The binder covers a largely helical surface of FliS, a bacterial flagellar export chaperone, where aromatic and aliphatic side chains lie among acidic and small polar ones.

Target sequence: MSAKEAKLSHNPYQKASQAYQKKSDETLTPLQIVVELYKGMIKNTKLAKQSWQNSQLDAMCQYIDKNFSILEALQSNIDLEKGGEDAIFLNRFYTVIFSSLTLATSKPDPAAYFDEIASYIQQVHDRWYVLAYPGAALPQAQEAV

Starting minibinder, 71 residues: MRKEEMEELMRYARKIYRQIRELARLLGSKSYSPSRKKYIRKALKEKLEELKEFAEILEEYFEEVEEEATN

Predicted structure:
């Protein structure tokens, strides 16, 4: 096992990931669960964009609220005492995503701004993905291109 | 930012979004006259402005917090 993997063996979501894993019918590892939550946020952000473009404001608000639920779960379960600089970064990251989603419809081009939000989530998702699936090639970011 | 403070701010944003969602659903209802829908649209515009004002305050607050943490 590489020194990088041993250094990163402490997952800042270790408590939440372990509890979720124990209560799920799925066999996903704790880090793979985090990856799935990030994929959900990306999907909801893109669906919010599509809802906005189709003048479906109620659906847009529903997808944004689903992201707030995911953000709340992810942020509230960060171990800020033991997670180090990764925990600090993630806390700031979720704060930025929360504020960006809140501001999105006030931007001159909300559809483009939703794309920027999804792209930012994708960048952090890719970091989790490398950890969750060691040795696998990164999924292509075709939706961000 | 403190975990409890972030949770409170998120609850407030979610409340505004849920109110906007409900107003938008009412606009799609066939139960209301065009005249009544005009008042619902006005309420919706006011909530969108409230959301914008909150988002601007939130953005300024987070910039202050980030500036202090990096200095």
């Amino acid at each position: 096992m590489s020194a990088k993997e041993a250094k990163l063996s402490h997952n800042p979501y270790q408590k939440a990931s372990q509890a979720y894993q124990k209560k799920s019918d799925e066999t996903l590892t704790p880090l793979q669960i985090v990856v799935e939550l990030y994929k959900g946020m990306i999907k909801n952000t893109k669906l919010a964009k599509q809802s906005w473009q189709n003048s479906q404001l109620d659906a847009m608000c529903q997808y944004i609220d689903k992201n707030f639920s995911i953000l709340e779960a992810l942020q509230s379960n960060i171990d800020l005492e033991k997670g180090g600089e990764d925990a600090i970064f993630l806390n700031r990251f979720y704060t930025v995503i929360f504020s960006s989603l809140t501001l999105a419809t006030s931007k001159p081009d909300p559809a483009a701004y939703f794309d920027e939000i999804a792209s930012y989530i994708q960048q952090v998702h890719d970091r989790w993905y490398v950890l969750a699936y060691p040795g696998a090639a990164l999924p292509q970011a075709q939706e961000a291109v | 930012m403190r975990k409890e403070e972030m949770e409170e701010l998120m609850r407030y944003a979610r409340k505004i979004y849920r109110q906007i969602r409900e107003l938008a659903r009412l606009l799609g209802s066939k139960s209301y006259s065009p005249s009544r829908k005009k008042y619902i649209r006005k309420a919706l515009k006011e909530k969108l402005e409230e959301l914008k004002e909150f988002a601007e305050i939130l953005e300024e607050y987070f910039e202050e917090v980030e500036e202090e943490a990096t200095n």

The binder's first helix runs along the target from L57 and D58, past D65, F68 and E72, to Q75, and also reaches F98. Its second helix lies against target F98, S99, T102 and L103. All structures and binding changes here are computed, not measured. Each design is made from the parent sequence, meaning the best one so far, and compared with it.

## Design 1: position 14

The binder bearing R to G at position 14 is predicted to underperform the parent sequence. On the first helix, R14 forms salt bridges with target D65 and E72, hydrogen-bonds to S69 and rests against F68. The glycine variant has no reliably modelled placement, plausibly because glycine removes the side chain and also weakens helices. Arginine stays.

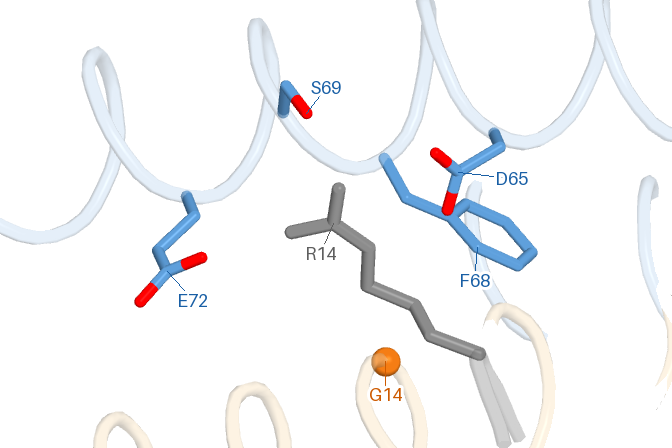
R to G at position 14, with the old side chain in gray, the new residue in orange and target D65, F68, S69 and E72 in blue. Throughout, dashed lines are the polar contacts of just the one model drawn; a bond that most other predictions lack is treated as absent in the text.

## Design 2: position 18

If you change R to H at position 18, predicted binding stays about where it was. This first-helix arginine forms a salt bridge with target D65, whereas histidine makes no lasting contact. The bridge therefore seems dispensable, perhaps because binder R14 also pairs with D65. The mutation is not kept.

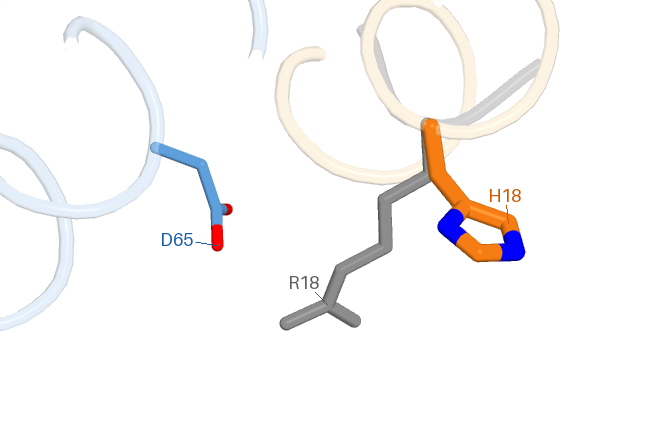
R to H at position 18, beside target D65.

## Design 3: positions 1, 10, 14 and 25

After M to S at position 1, M to I at position 10, R to L at position 14 and R to A at position 25, predicted affinity is lower. In the parent sequence, the terminal M1 grazes target N91, while on the first helix M10 lies against target E72 and F98, and R25 against D58. The variant cannot be placed with confidence. Leucine cannot replace the salt bridges of binder R14, but any of these mutations could contribute, and none is kept.

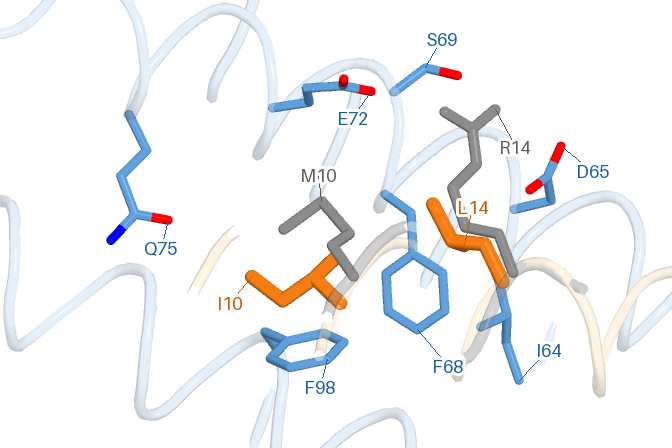
R to L at position 14 and M to I at position 10, overlaid on the parent's pose near target D65, F68, E72 and F98.

## Design 4: position 6

With M to Y at position 6, predicted affinity is improved. Early in the first helix, methionine sits against target Q75, T95 and F98. Tyrosine preserves those contacts and adds a hydrogen bond to Q75. A ring with a polar tip probably suits this partly aromatic, partly polar patch. Y6 joins the parent sequence.

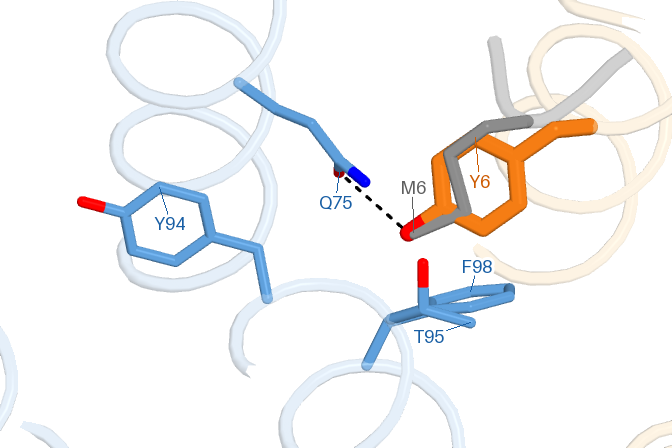
M to Y at position 6, with target Q75, Y94, T95 and F98.

## Design 5: position 17

For the variant with Y to F at position 17, predicted affinity rises sharply relative to the parent sequence. Either ring reaches from the first helix to target C61, I64, F68 and T102, but phenylalanine gives up tyrosine's hydrogen bonds to the backbone of L101 and T102. Elsewhere, binder M10 gains contact with target F68, R14 loses its packing against target S69, and R18 loses its bridge to target D65.

Burying a hydroxyl means stripping away its water, and here the hydrogen bonds may not repay that cost. F17 is carried forward.

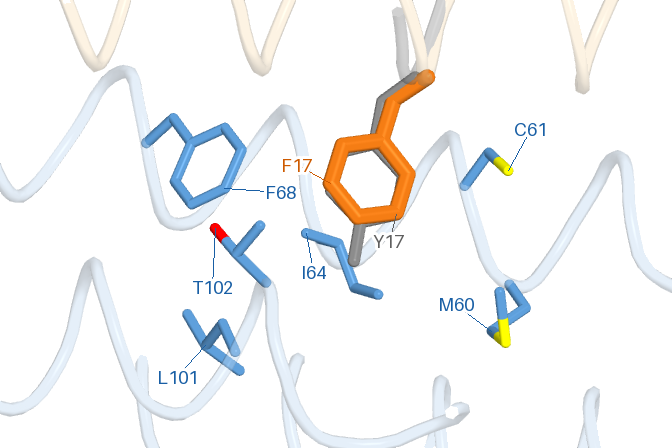
Y to F at position 17, among target C61, I64, F68, L101 and T102.

## Design 6: positions 14 and 59

Assessed with R to L at position 14 and E to F at position 59, the binder is predicted to fall far short of the parent sequence. R14 pairs with target D65 and E72, while E59, on the second helix, only brushes target L103 and K107. No dependable arrangement emerges for the variant. Losing the positive charge is a plausible cause, though the effects cannot be separated. Both mutations are dropped.

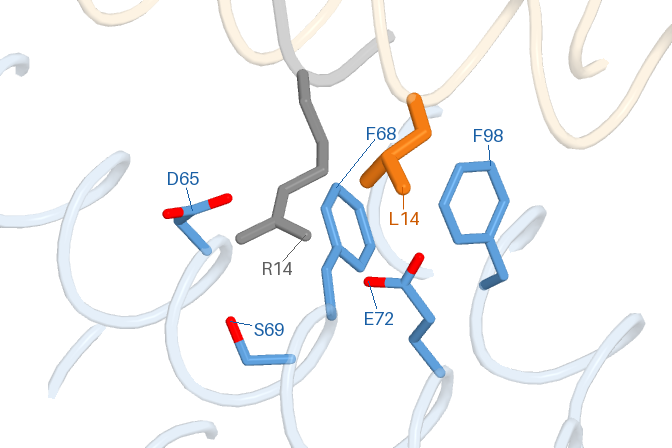
R to L at position 14, with target D65, F68, S69 and E72.

## Design 7: position 69

The binder bearing A to E at position 69 is predicted to perform much like the parent sequence. On the third helix, either residue only skims target R92. Opposite charges can attract, but no salt bridge appears here. Alanine stays.

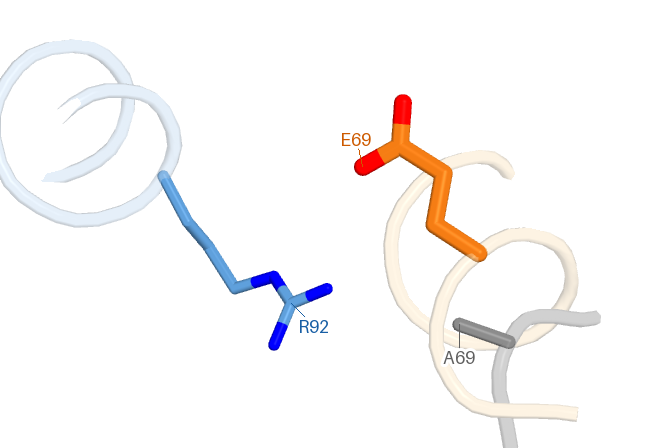
A to E at position 69, near target R92.

## Design 8: position 14

If you change R to K at position 14, predicted binding goes down. Lysine keeps the contact with target F68 and the salt bridge to E72, but loses the bridge to D65 and the hydrogen bond to S69. In this sequence, its compact charged tip seems less able to span the site than arginine's broad one. The parent sequence is unchanged.

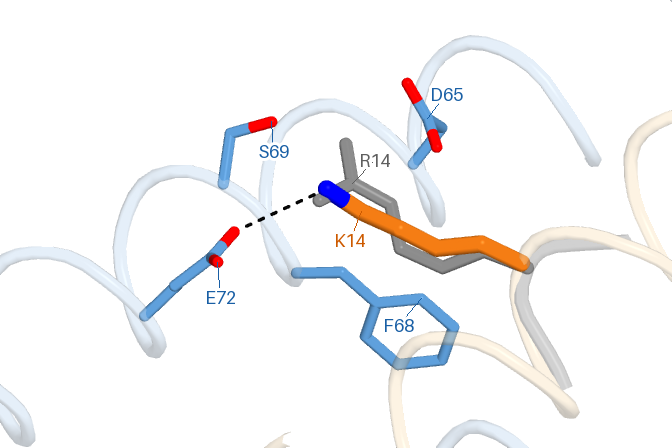
R to K at position 14, with target D65, F68, S69 and E72.

## Design 9: positions 51 and 55

After L to V at position 51 and A to K at position 55, predicted affinity is much lower. Both sit on the second helix, where L51 lightly touches target T102 and T105, and A55 rests on T102 and L103. The variant's placement is uncertain, so contacts cannot show whether the shorter valine, the longer lysine or the pair is responsible. Neither is adopted.

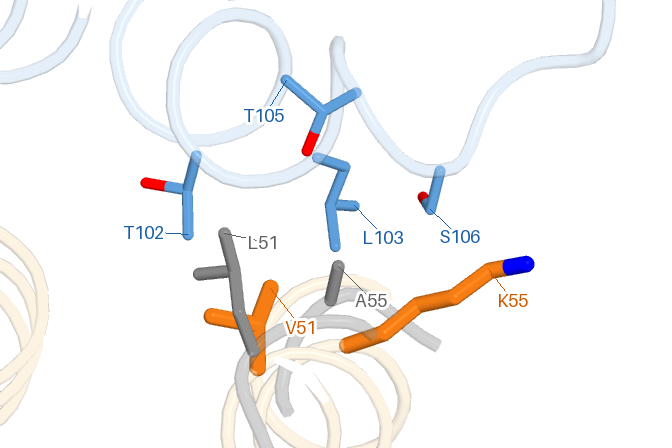
A to K at position 55 and L to V at position 51, with target T102, L103, T105 and S106.

## Design 10: positions 10 and 21

With M to F at position 10 and R to G at position 21, predicted affinity is improved. On the first helix, F10 meets the same target residues as methionine: F68, L71, E72 and F98. G21 gives up most of arginine's contact with target D58, C61 and Q62. Meanwhile, binder R14 adds a hydrogen bond to the target's D65 backbone and packing against S69, R18 settles against target D65, and A55 loses target T102.

A ring may fit better beside the target's phenylalanines, but neither mutation is tested alone. Both enter the parent sequence.

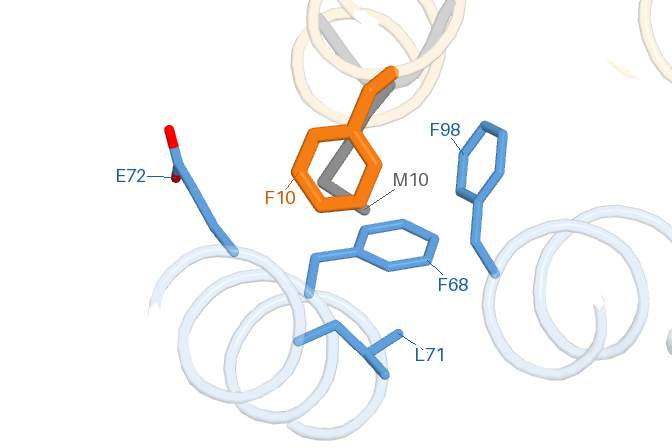
M to F at position 10, among target F68, L71, E72 and F98.

## Design 11: positions 9, 10, 20 and 69

For the variant with L to F at position 9, F to V at position 10, I to G at position 20 and A to L at position 69, predicted affinity falls steeply. Beforehand, binder L9 grazes target F98, F10 lies against target F68 and F98, I20 touches target C61, and A69 has no stable partner. The variant yields no trustworthy complex. Shrinking F10 and I20 could strip away hydrophobic packing, although no single mutation can be blamed. All are discarded.

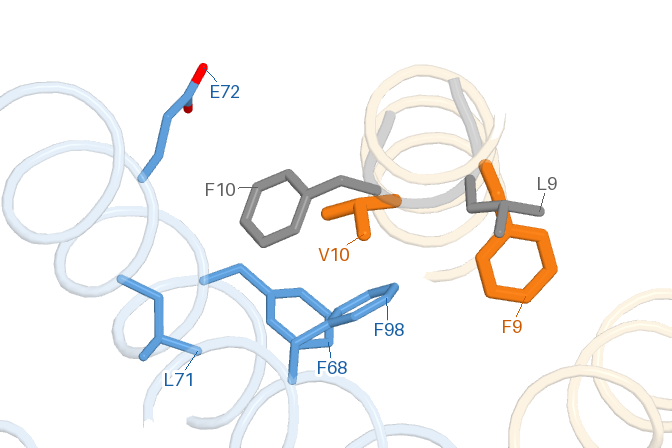
F to V at position 10 and L to F at position 9, overlaid on the parent's pose near target F68, L71, E72 and F98.

## Design 12: position 51

Assessed with L to I at position 51, the binder is predicted to underperform the parent sequence by a wide margin. Leucine hardly reaches target T102 and T105, whereas isoleucine sits against T102. Binder L58 gains contact with target S99, and R14 loses its hydrogen bond to the target's D65 backbone.

These small shifts do not explain so large a drop. Isoleucine, like the valine in design 9, branches close to the backbone and may disturb the second helix. Leucine stays.

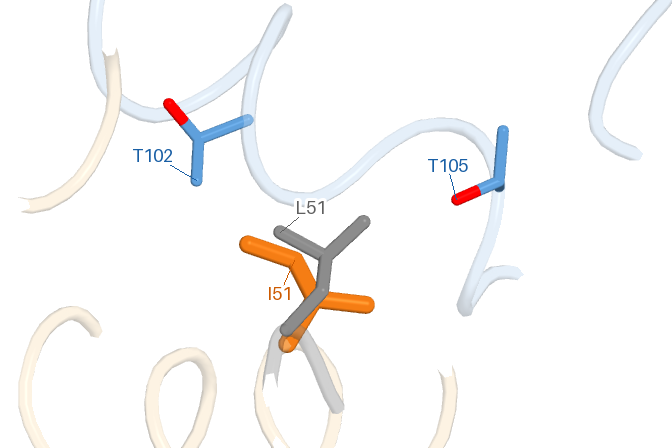
L to I at position 51, beside target T102 and T105.

## Design 13: positions 14, 16, 28 and 55

The binder bearing R to K at position 14, I to L at position 16, G to K at position 28 and A to K at position 55 is predicted to outperform the parent sequence. Late in the first helix, where glycine had no steady partner, K28 forms a salt bridge with target D58 and a hydrogen bond to Q56. K55 keeps alanine's contact with target L103 and adds hydrogen bonds to T105 and S106. K14 engages target D65, F68 and S69, but loses E72 and the D65 backbone bond. Position 16 has no lasting target contact either way. Binder R18 and E59 lose their bridges to target D65 and K107, respectively.

K14 fared worse alone, and K55 far worse alongside V51, so context evidently matters. The new polar contacts may outweigh the losses, but the credit belongs to the set, which is carried forward whole.

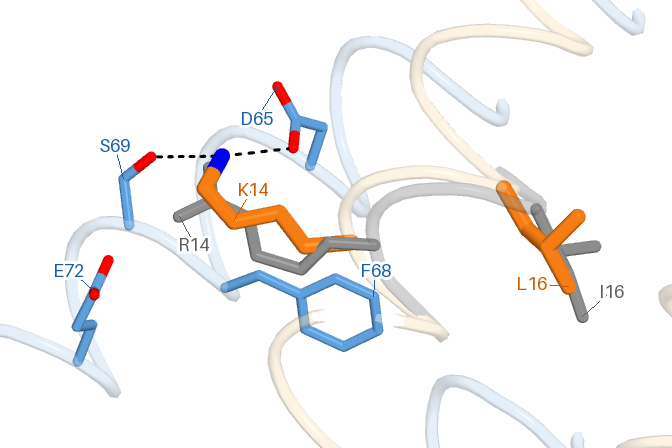
R to K at position 14 and I to L at position 16, with target D65, F68, S69 and E72.

## Design 14: position 18

If you change R to Q at position 18, predicted binding stays roughly level. Arginine now only brushes target D65, while glutamine lies against it and forms a hydrogen bond. As with histidine earlier, contact from this position appears to matter little. Arginine remains.

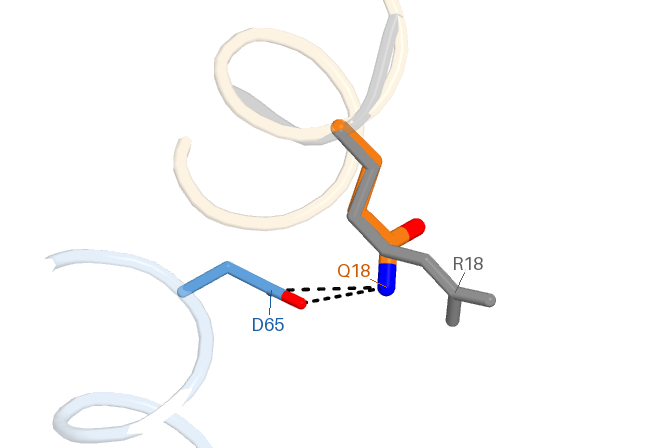
R to Q at position 18, beside target D65.

## Design 15: position 20

After I to Q at position 20, predicted affinity is much lower. This first-helix isoleucine covers target L57 and C61, and glutamine retains only C61. Binder F62 also loses target S99, though R18 regains its bridge to target D65. A polar amide is probably a poor match for this nonpolar patch. Isoleucine stays.

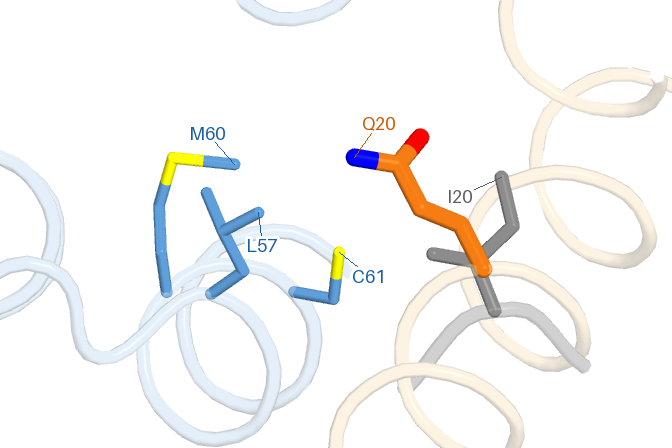
I to Q at position 20, with target L57, M60 and C61.

## Design 16: position 13

With A to L at position 13, predicted affinity is reduced. Both residues touch target F98 from the first helix, but with leucine present, binder F54 loses contact with target T102. The extra bulk may nudge the second helix away. Alanine is retained.

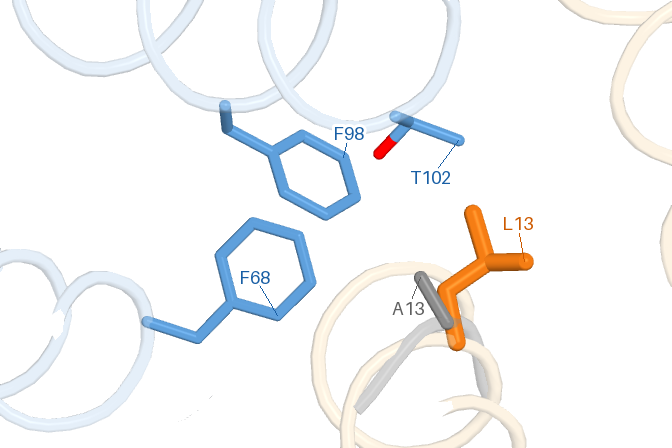
A to L at position 13, with target F68, F98 and T102.

## Design 17: positions 9 and 10

For the variant with L to A at position 9 and F to D at position 10, predicted affinity falls far below that of the parent sequence. L9 only skims target F98, while F10 contacts target F68, L71, E72 and F98. The variant has no convincing placement. Aspartate would put a negative charge among hydrophobic residues and near target E72, a likely penalty, though losing L9 may also matter. Neither mutation is kept.

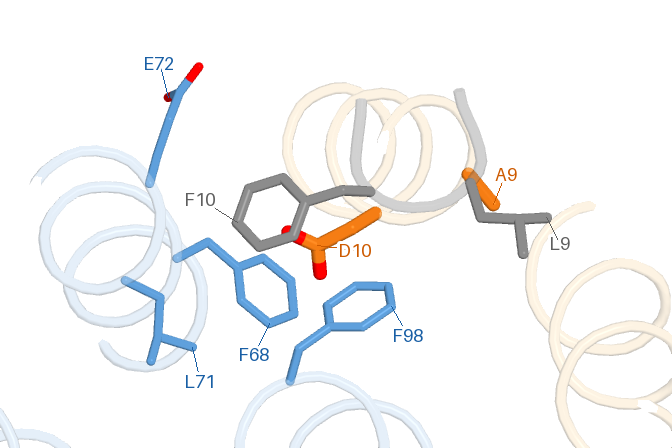
F to D at position 10 and L to A at position 9, overlaid on the parent's pose near target F68, L71, E72 and F98.

## What FliS wants from a binder

Design 13 is the best overall, with predicted binding far better than at the start. It carries Y6, F10, K14, L16, F17, G21, K28 and K55.

Final sequence: MRKEEYEELFRYAKKLFRQIGELARLLKSKSYSPSRKKYIRKALKEKLEELKEFKEILEEYFEEVEEEATN

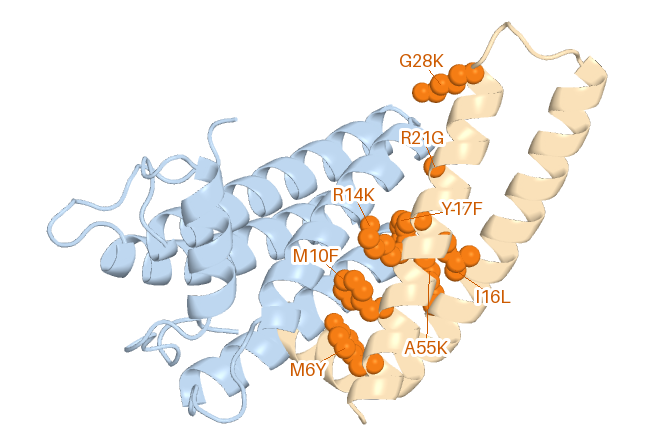
The whole final complex, with the target in pale blue, the binder in pale orange and side chains that differ from the start as orange spheres.

The predictions favor an aromatic and hydrophobic face on the binder's first helix: tyrosine at 6 beside target Q75, phenylalanines at 10 and 17 around target F68, a small alanine at 13 against target F98, and isoleucine at 20 over target L57 and C61. Of the gains, only those from Y6 and F17 are isolated by single mutations.

Around that face, they favor a positive side chain at 14 near target D65, with arginine ahead in the direct comparison. Lysines at 28, by target D58, and at 55, by target T105 and S106, are supported as part of a combination. Binder F54, L58, E59 and F62 complete the interface along the target's helix from T95 to L103, while positions 18 and 69 seem indifferent to the single mutations tried.

The predictions argue against a hydroxyl on the ring at 17, extra bulk at 13, a polar residue at 20, an uncharged one at 14 and branching near the backbone at 51. Small or acidic residues at 10 also look unfavorable, although they appear only alongside other mutations.